# Side-chain changes in an antibody Fv against the Thoeris protein ThsB

The target was the bacterial Thoeris protein ThsB, which contains a TIR-like domain: MKKLKVFISFDYEHDLDIKNNFIAQSQNVDIPFIISDISIKDPISEKWKIEARNRIQKSDCMIVLCGESTKDAKGVAAEVSIAQELNKRYILIKGRKKKEVTKPLNSLSEDQIIKWKWKDILKEINNLK

The starting binder was an antibody Fv: VH: QVQLQQSGAELMKPGASVKISCKSTGYTFTGYFIEWIKQRPGHGLEWIGEIFPGNGNTNYNEKFKGKATFTADTSSNTAYMQLSSLTFEDSAVYYCARTKFDEGDTIFAYWGQGTSVTVSS VL: DIVMTQSPSSLSASLGGRVTITCKASQDIHERVGWYQHRPGKGPRLLIHYTDELQPGIPSRFSGGGSGRDYSFNISNLEPEDIATYYCLQQLFPYTFGGGTKLEIK

Predicted structure:
Amino acid sequence: MKKLKVFISFDYEHDLDIKNNFIAQSQNVDIPFIISDISIKDPISEKWKIEARNRIQKSDCMIVLCGESTKDAKGVAAEVSIAQELNKRYILIKGRKKKEVTKPLNSLSEDQIIKWKWKDILKEINNLK
Amino acid sequence: QVQLQQSGAELMKPGASVKISCKSTGYTFTGYFIEWIKQRPGHGLEWIGEIFPGNGNTNYNEKFKGKATFTADTSSNTAYMQLSSLTFEDSAVYYCARTKFDEGDTIFAYWGQGTSVTVSS
Amino acid sequence: DIVMTQSPSSLSASLGGRVTITCKASQDIHERVGWYQHRPGKGPRLLIHYTDELQPGIPSRFSGGGSGRDYSFNISNLEPEDIATYYCLQQLFPYTFGGGTKLEIK
């Protein structure tokens, strides 16, 4: 069965813990996706933008791991903007149970952050097919 | 009732290999990670790594790559850890534990009783 | 890997007393810490998850707190069954434990 290729977008400065846990846990589910790429650490530049666009274009969809400062993460905003330009669908996940997380600055008003419950995540991924 | 029952104590020579078992009951074996933890006297607890029995995927602590190998037998609901090329530093009590996820965190929710491995000449 | 520096390595306290155990992380761990009790002859038991979430069935005399890199674990009204070694575990993959604290009751 072909699995969706997923790009993981996250705030490298504040949310590395969220990303590491998500990737580790994703290895333990019978899931319709694989993680093919993640956010680029380096500062935004023209080289960065070309690389990011190439990685996102090769993916089937994006997952954004939302933390407290996601609205301020310029890399996440740029990655989401690229996904929007390329008509790639994306899912926002609440990365911190006890904290108020934020959406990417350029998220759409209808974009909803879902809880980090694997049944719900898999349901949303299946809806992208 | 979730239970993890580990195999008995092992007395080994340096250079040998040993295989420790962790038999699960009371839950769906293929649906949860099994963690492996080392307790050496004076060194506390160390996470060795994990296996997901449903698909055989593993994650190893970099320190234990090449030392530990995880397998699982879904027909007997048993996870295994093999330790190779044993040295005196491998003398420890080894635990298995089953995970539970809580919104992004991995909880080591249920533990086996431990298996003592002693490596001596 | 994240280093968890747990203090003290051992301590002795009176029945009915109170003890505090600390863990300092080598970096911010975003409150992702659990506390485990290891009694002699048994497997470890989870007491507290995510800094301060007491597990079902665990008495309220156990508590936790902290943020950033600095975390604490408290036992009040000490009982004989509390004789154990206690460990913090940071829950950022890959996982690491503190060095442990052996509690004796005099």
């Amino acid at each position: 069965m072909k699995k969706l290729k997923v790009f993981i977008s996250f705030d490298y400065e504040h949310d590395l813990d969220i990303k590491n846990n998500f990737i580790a846990q994703s290895q333990n589910v019978d899931i319709p996706f694989i993680i093919s790429d993640i956010s680029i650490k380096d500062p935004i530049s023209e080289k960065w933008k070309i690389e990011a666009r190439n990685r996102i274009q090769k993916s089937d969809c994006m997952i954004v791991l939302c933390g407290e400062s996601t609205k301020d993460a310029k890399g996440v905003a740029a990655e989401v903007s690229i996904a929007q330009e390329l008509n790639k669908r994306y899912i926002l996940i609440k990365g911190r149970k006890k904290k108020e997380v934020t959406k990417p600055l350029n998220s759409l008003s209808e974009d909803q952050i879902i809880k980090w419950k694997w049944k719900d995540i898999l349901k949303e991924i299946n809806n992208l097919k | 009732q979730v239970q993890l029952q580990q195999s008995g104590a092992e007395l080994m020579k340096p250079g040998a290999s040993v295989k420790i078992s962790c038999k699960s009951t009371g839950y769906t074996f293929t649906g949860y990670f099994i963690e492996w933890i080392k307790q050496r006297p004076g060194h506390g607890l160390e996470w060795i790594g994990e296996i997901f029995p449903g698909n055989g995927n593993t994650n190893y602590n970099e320190k234990f790559k090449g030392k530990a190998t995880f397998t699982a037998d879904t027909s007997s609901n048993t996870a295994y850890m093999q330790l190779s090329s044993l040295t005196f530093e491998d003398s420890a009590v080894y635990y298995c534990a089953r995970t539970k996820f809580d919104e992004g965190d991995t909880i080591f929710a249920y533990w086996g009783q431990g298996t003592s491995v002693t490596v001596s000449s | 890997d994240i280093v968890m520096t747990q203090s003290p390595s051992s301590l002795s306290a009176s029945l009915g007393g109170r003890v505090t155990i600390t863990c300092k992380a080598s970096q911010d761990i975003h409150e992702r810490v659990g506390w485990y009790q290891h009694r002699p002859g048994k497997g470890p038991r989870l007491l507290i998850h995510y800094t301060d979430e007491l597990q079902p069935g665990i008495p309220s005399r156990f508590s936790g707190g902290g943020s950033g890199r600095d975390y604490s674990f408290n036992i009040s009204n000490l009982e004989p069954e509390d004789i154990a070694t206690y460990y913090c575990l940071q829950q950022l993959f890959p996982y690491t434990f503190g060095g442990g604290t052996k509690l004796e009751i005099k």

The site comprised a helical stretch from Asp17 to Gln27, the loop residues Asn28 and Val29, a basic loop from Gly95 to Lys99, and a patch around Lys117 and Trp118. All structures and binding outcomes were computed predictions, not measurements. Binder residues are marked VH or VL, and unmarked residues are the target's. Numbering is sequential along each chain and follows no antibody scheme.

## Trial 1. VL H30F

VL His30, in CDR-L1, lay against Asp17 and Arg96 and hydrogen-bonded to the arginine. The H30F variant showed unchanged predicted binding. Phenylalanine touched both residues without the hydrogen bond, suggesting that a ring sufficed. The starting Fv remained the working design.

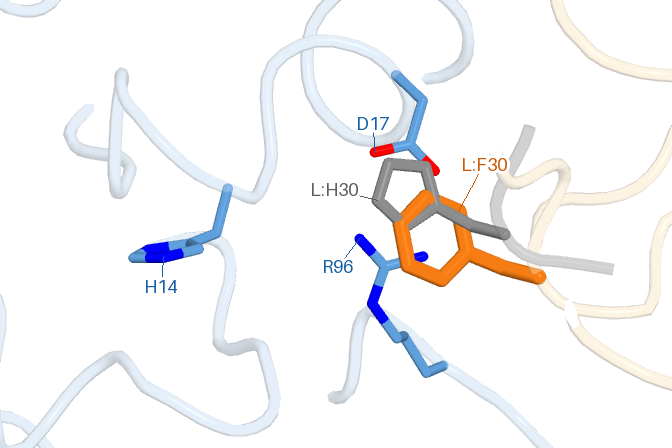
VL H30F beside His14, Asp17 and Arg96, with the old side chain gray, the new one orange and target residues blue. Here and below, any dashes link polar atoms that lie close in one sampled model; the text goes by what most predictions agree on, which may be fewer bonds.

## Trial 2. VL E53Y

VL Glu53, in CDR-L2, formed salt bridges with Lys97 and Lys98. The computed effect of E53Y on binding was neutral. Tyrosine rested against both lysines, while VH Phe33 reached Gln27 and VH Thr106 hydrogen-bonded to Gln25. These contacts may have offset the lost charge pairing. Glutamate was retained.

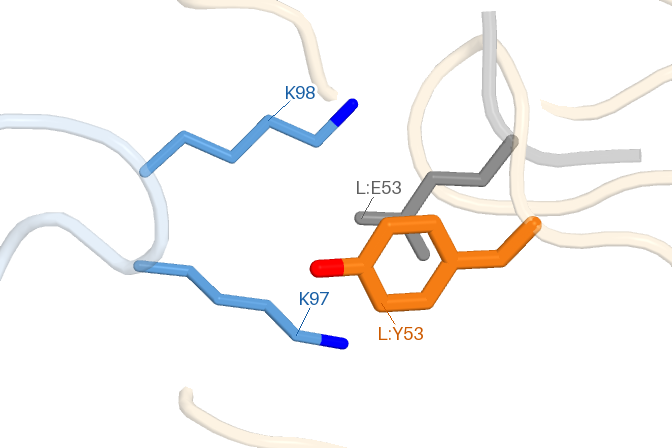
VL E53Y with Lys97 and Lys98.

## Trial 3. VH D102A

VH Asp102, in CDR-H3, lay against Lys97 and formed a salt bridge with it. The D102A variant's affinity was estimated to be lower than that of the working design. Alanine, short and uncharged, made no persistent target contact, so the loss probably reflected an uncompensated charge pair. The change was discarded.

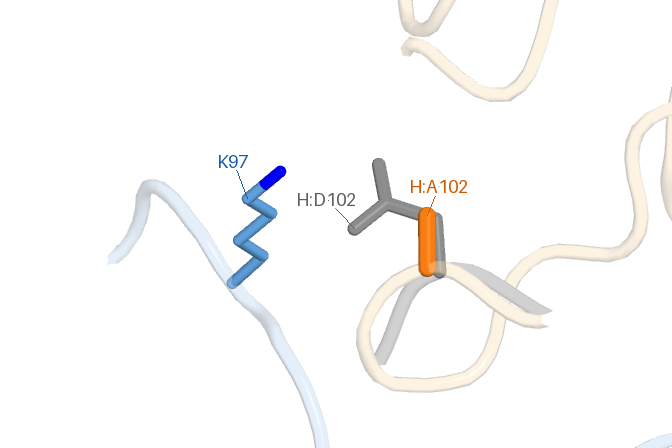
VH D102A with Lys97.

## Trial 4. VH N55S

VH Asn55, in CDR-H2, hydrogen-bonded to the backbone of Gln27. With N55S present, the binder's grip was predicted to hold. Serine touched Val29 instead, apparently an even exchange, and the working design stayed as it was.

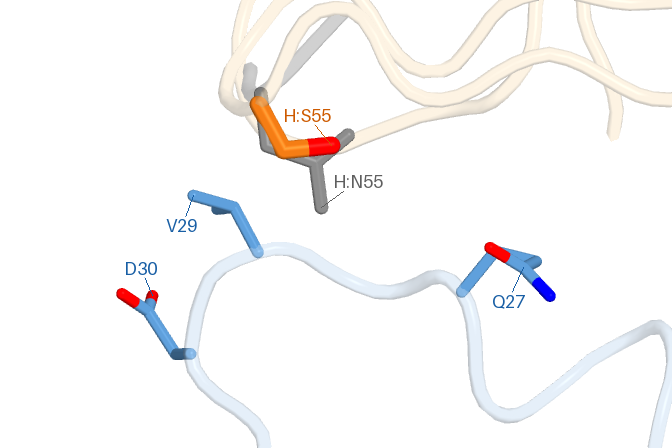
VH N55S with the target's Gln27, Val29 and Asp30.

## Trial 5. VH N57E

VH Asn57, also in CDR-H2, likewise bonded to the Gln27 backbone. Evaluation of N57E gave a binder modelled to be about as tight as the working design. Glutamate only grazed Gln27, which suggested that this hydrogen bond was dispensable too. The change was not adopted.

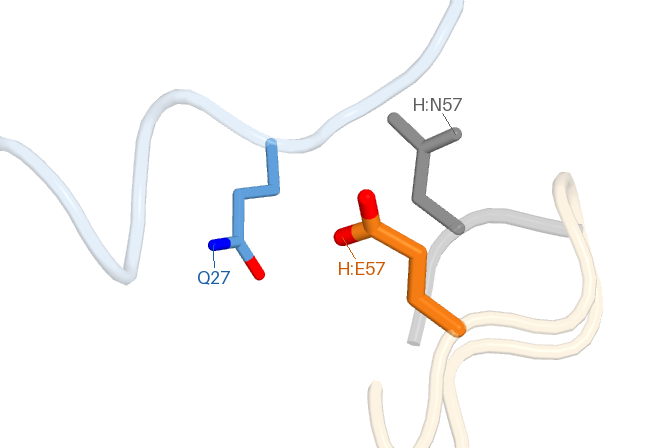
VH N57E with Gln27.

## Trial 6. VL R32L

VL Arg32, in CDR-L1, formed a salt bridge with Asp17 and a hydrogen bond to the Gly95 backbone, while sitting near the like charge of Arg96. The R32L variant showed essentially unchanged predicted binding.

Leucine merely brushed Asn21. In CDR-H3, hydrogen bonding to Gln25 passed from VH Gly104 to VH Thr106 and the backbone of VH Glu103, a residue that also met Trp116. These adjustments and relief from charge repulsion may have balanced the lost bonds. Arginine stayed.

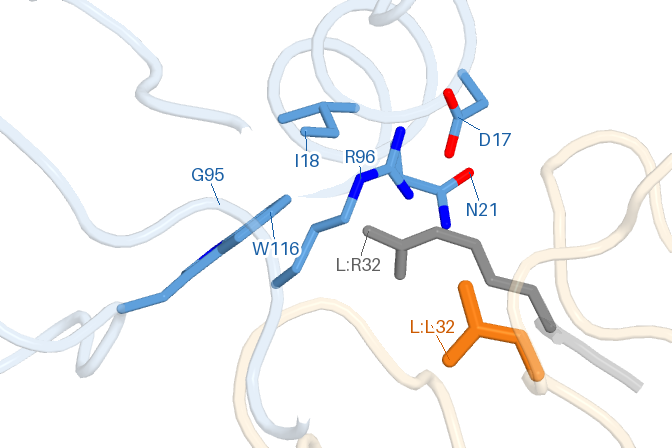
VL R32L with Asp17, Asn21, Gly95, Arg96 and Trp116.

## Trial 7. VH D105N

VH Asp105, in CDR-H3, made only glancing contact with Gln25. The predicted effect of D105N on binding was favorable, and the change entered the working design.

Asparagine lightly touched Gln25 and Lys97. VH Phe33 gained contact with Gln27 and VH Phe52 with Val29, while VH Asn55 and VH Asn57 lost their bonds to the Gln27 backbone. Removing the charge may have let the loops settle differently, but the contacts offered no clear explanation.

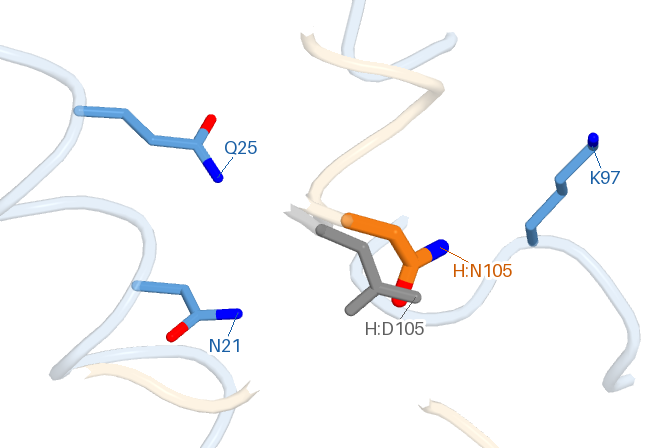
VH D105N with Asn21, Gln25 and Lys97.

## Trial 8. VH N59D

VH Asn59, in CDR-H2, hydrogen-bonded to Gln27. The N59D variant's affinity was estimated to exceed that of the working design, and the change was carried forward.

Aspartate scarcely reached Gln27. VH Asn55 recovered its bond to that residue's backbone, and VH Phe101 lost contact with Asn28. Added negative charge might have suited the lysine-rich target at longer range, though the local contacts did not account for the gain.

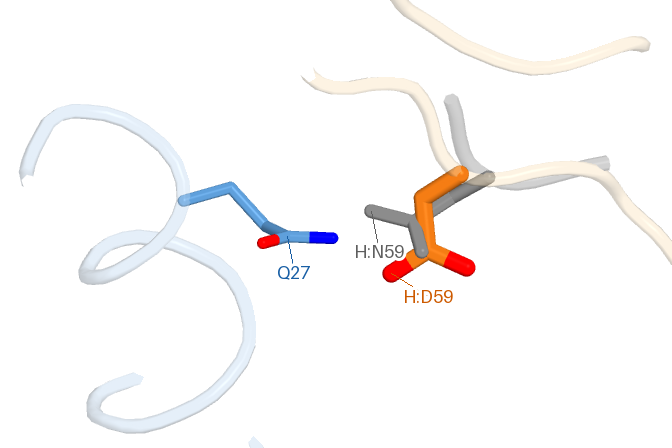
VH N59D with Gln27.

## Trial 9. VL L92V

VL Leu92, in CDR-L3, rested against Asp17. With L92V in place, the binder's hold was expected to tighten, and valine joined the working design.

Valine kept the Asp17 contact. The backbone of neighboring VL Phe93 gained a hydrogen bond to Asn20, and VH Glu103 regained a salt bridge with Lys117 seen in the starting complex. The shorter, beta-branched side chain plausibly seated the loop better against the helix.

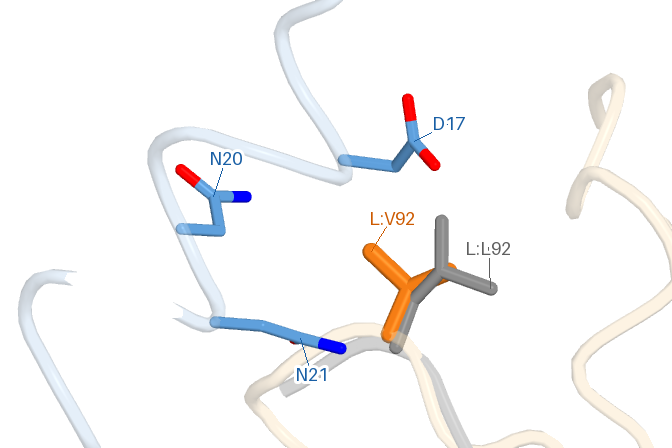
VL L92V with Asp17, Asn20 and Asn21.

## Trial 10. VL F93D

VL Phe93, in CDR-L3, leaned on Ala24 and bonded through its backbone to Asn20 and Asn21. When F93D was evaluated, the result was a looser predicted binder than the working design, and it was set aside.

Aspartate preserved those contacts, although the bridge from VH Glu103 to Lys117 disappeared. A small, charged group was probably a poorer partner than an aromatic ring for the methyl group of Ala24.

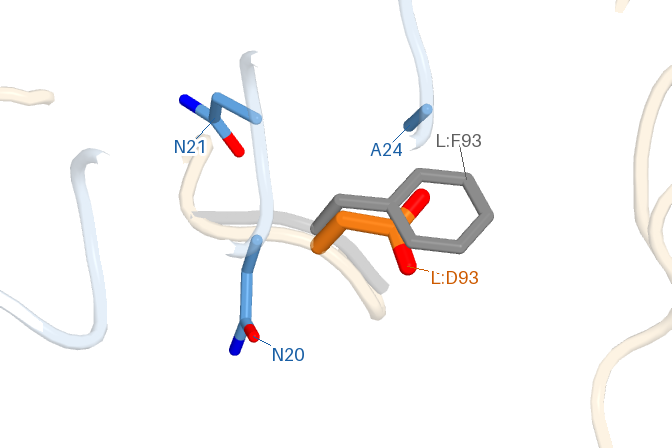
VL F93D with Asn20, Asn21 and Ala24.

## Trial 11. VL Y50V

VL Tyr50, in CDR-L2, lay along Lys97 and Lys98. The Y50V variant showed much the same computed binding. Valine gave up Lys97 but still touched Lys98 and added a backbone hydrogen bond to it, perhaps compensating for the missing ring. Elsewhere, VH Phe52 left Val29. Tyrosine was kept.

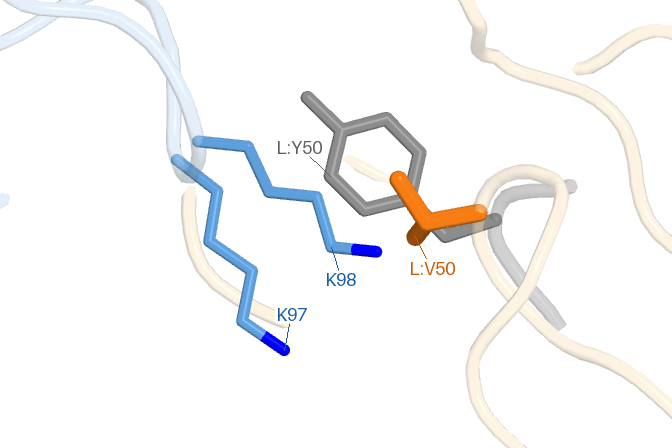
VL Y50V with Lys97 and Lys98.

## Trial 12. VL E31F

VL Glu31, in CDR-L1, formed a salt bridge with Lys99. The modelled effect of E31F was neutral, and the change was not kept.

Phenylalanine lay against Lys99, possibly replacing charge pairing with nonpolar contact. VH Asn57 gained packing against Gln27 and VH Phe101 against Trp118, while VH Phe52 lost Val29. VH Glu103 gave up its Lys117 bridge and took over from VH Gly104 in bonding to Gln25.

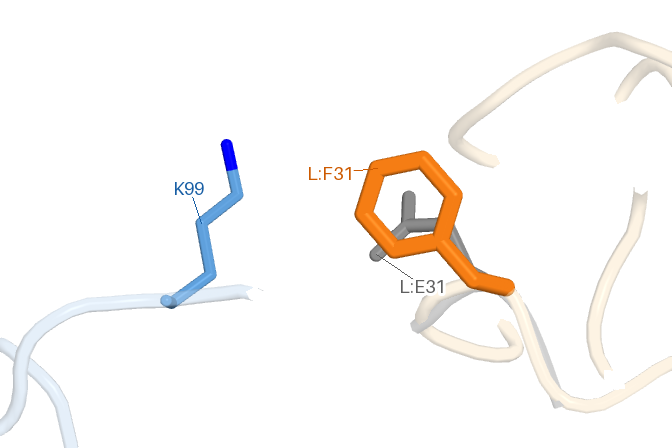
VL E31F with Lys99.

## Trial 13. VL F93T

VL Phe93 still contacted Ala24, with its backbone bonded to Asn20 and Asn21. The F93T variant's affinity was estimated to fall below that of the working design, so phenylalanine remained.

Threonine touched Asn20 and Ala24 and kept the bond to Asn21, but the bond to Asn20 and the VH Glu103 bridge to Lys117 were lost. Since neutral threonine and charged aspartate both scored poorly against phenylalanine, loss of the large hydrophobic ring was a likelier common cause than charge.

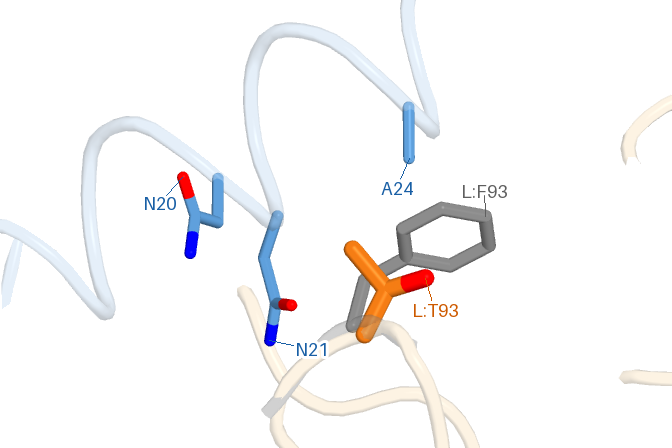
VL F93T with Asn20, Asn21 and Ala24.

## Trial 14. VH F33L

VH Phe33, in CDR-H1, sat against Gln25 and Gln27. With F33L present, the hold on the target was predicted to stay level. Leucine contacted Asn28 instead, VH Phe101 reached Trp118, and VH Gly104 lost its bond to Gln25. Gains and losses apparently cancelled, and the working design was unchanged.

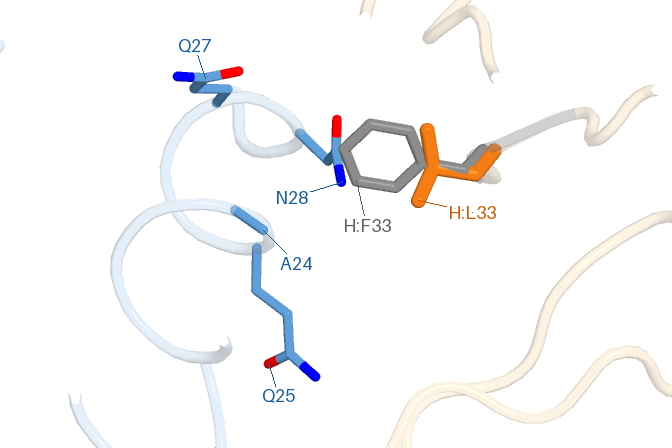
VH F33L with Ala24, Gln25, Gln27 and Asn28.

## Trial 15. VL Y50F

This change removed the hydroxyl from VL Tyr50, which flanked Lys97 and Lys98. Evaluation of Y50F yielded a binder computed to be about as tight as the working design, and it was not adopted.

Phenylalanine kept both contacts, implying that the hydroxyl contributed little. The VH Glu103 bridge to Lys117 vanished without evident cost, as in trial 12, so its loss alone was unlikely to explain the results at VL position 93.

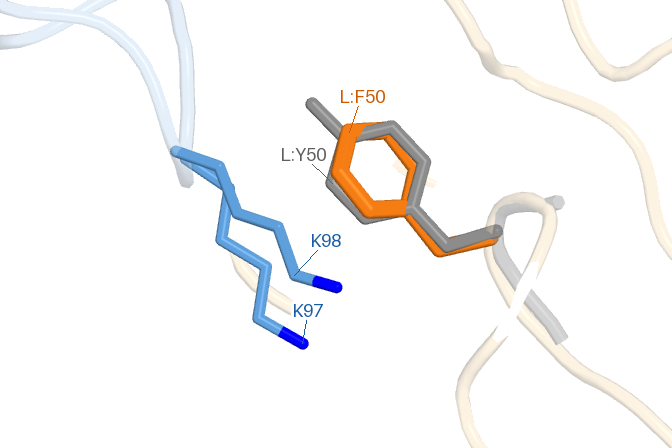
VL Y50F with Lys97 and Lys98.

## Trial 16. VH F33M

VH Phe33, the neighbor of Gln25 and Gln27, was replaced with flexible methionine. The F33M variant showed no appreciable change in predicted binding and was not carried forward.

Methionine only skimmed Ala24, Gln27 and Asn28. VH Phe101 met Trp118, and VH Thr106 and the VH Asn105 backbone replaced VH Gly104 in bonding to Gln25. As with leucine, adjustment in CDR-H3 may have made up for the ring.

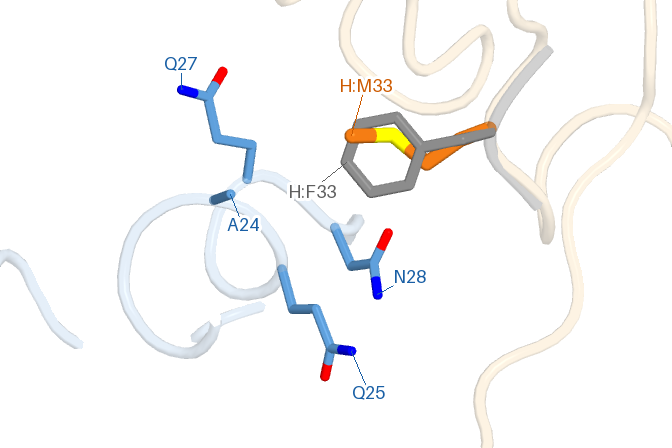
VH F33M with Ala24, Gln25, Gln27 and Asn28.

## The final design and the target's preferences

The best design combined VH D105N, VH N59D and VL L92V: VH: QVQLQQSGAELMKPGASVKISCKSTGYTFTGYFIEWIKQRPGHGLEWIGEIFPGNGNTDYNEKFKGKATFTADTSSNTAYMQLSSLTFEDSAVYYCARTKFDEGNTIFAYWGQGTSVTVSS VL: DIVMTQSPSSLSASLGGRVTITCKASQDIHERVGWYQHRPGKGPRLLIHYTDELQPGIPSRFSGGGSGRDYSFNISNLEPEDIATYYCLQQVFPYTFGGGTKLEIK

Its predicted binding was far better than that of the starting Fv, and its interface was modelled with confidence.

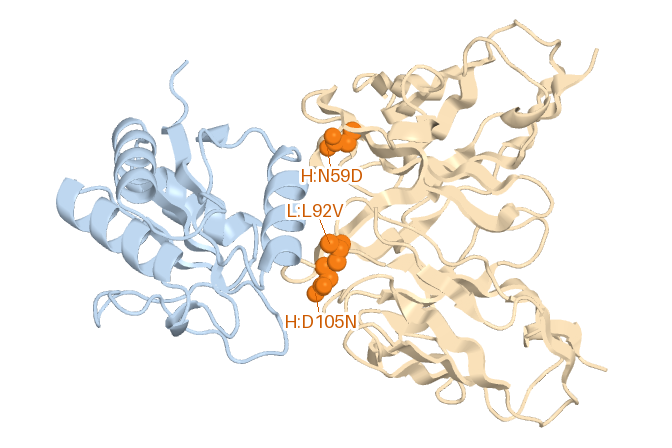
The final complex, with the target pale blue, the binder pale orange and the side chains that differ from the start as orange spheres.

The predictions favored an acidic side chain at VH 102, paired with Lys97, and a large hydrophobic ring at VL 93, against Ala24. Around these, backbone hydrogen bonds from VL Gln91, VL Phe93 and VH Gly104 held the helix at Asn20, Asn21 and Gln25, while VH Glu103, VL Glu31, VL Asp52 and VL Glu53 met the target's lysines. The gains came from conservative changes at positions with modest direct contact: a neutral amide at VH 105, an acid at VH 59 and a compact branched residue at VL 92.

VL positions 30, 31, 32, 50 and 53 and VH positions 33, 55 and 57 tolerated the single changes tried without predicted benefit, even where a salt bridge or hydrogen bond was lost. The changes to avoid, by these predictions, were trimming away the carboxylate of VH Asp102 and replacing VL Phe93 with a small polar or charged residue.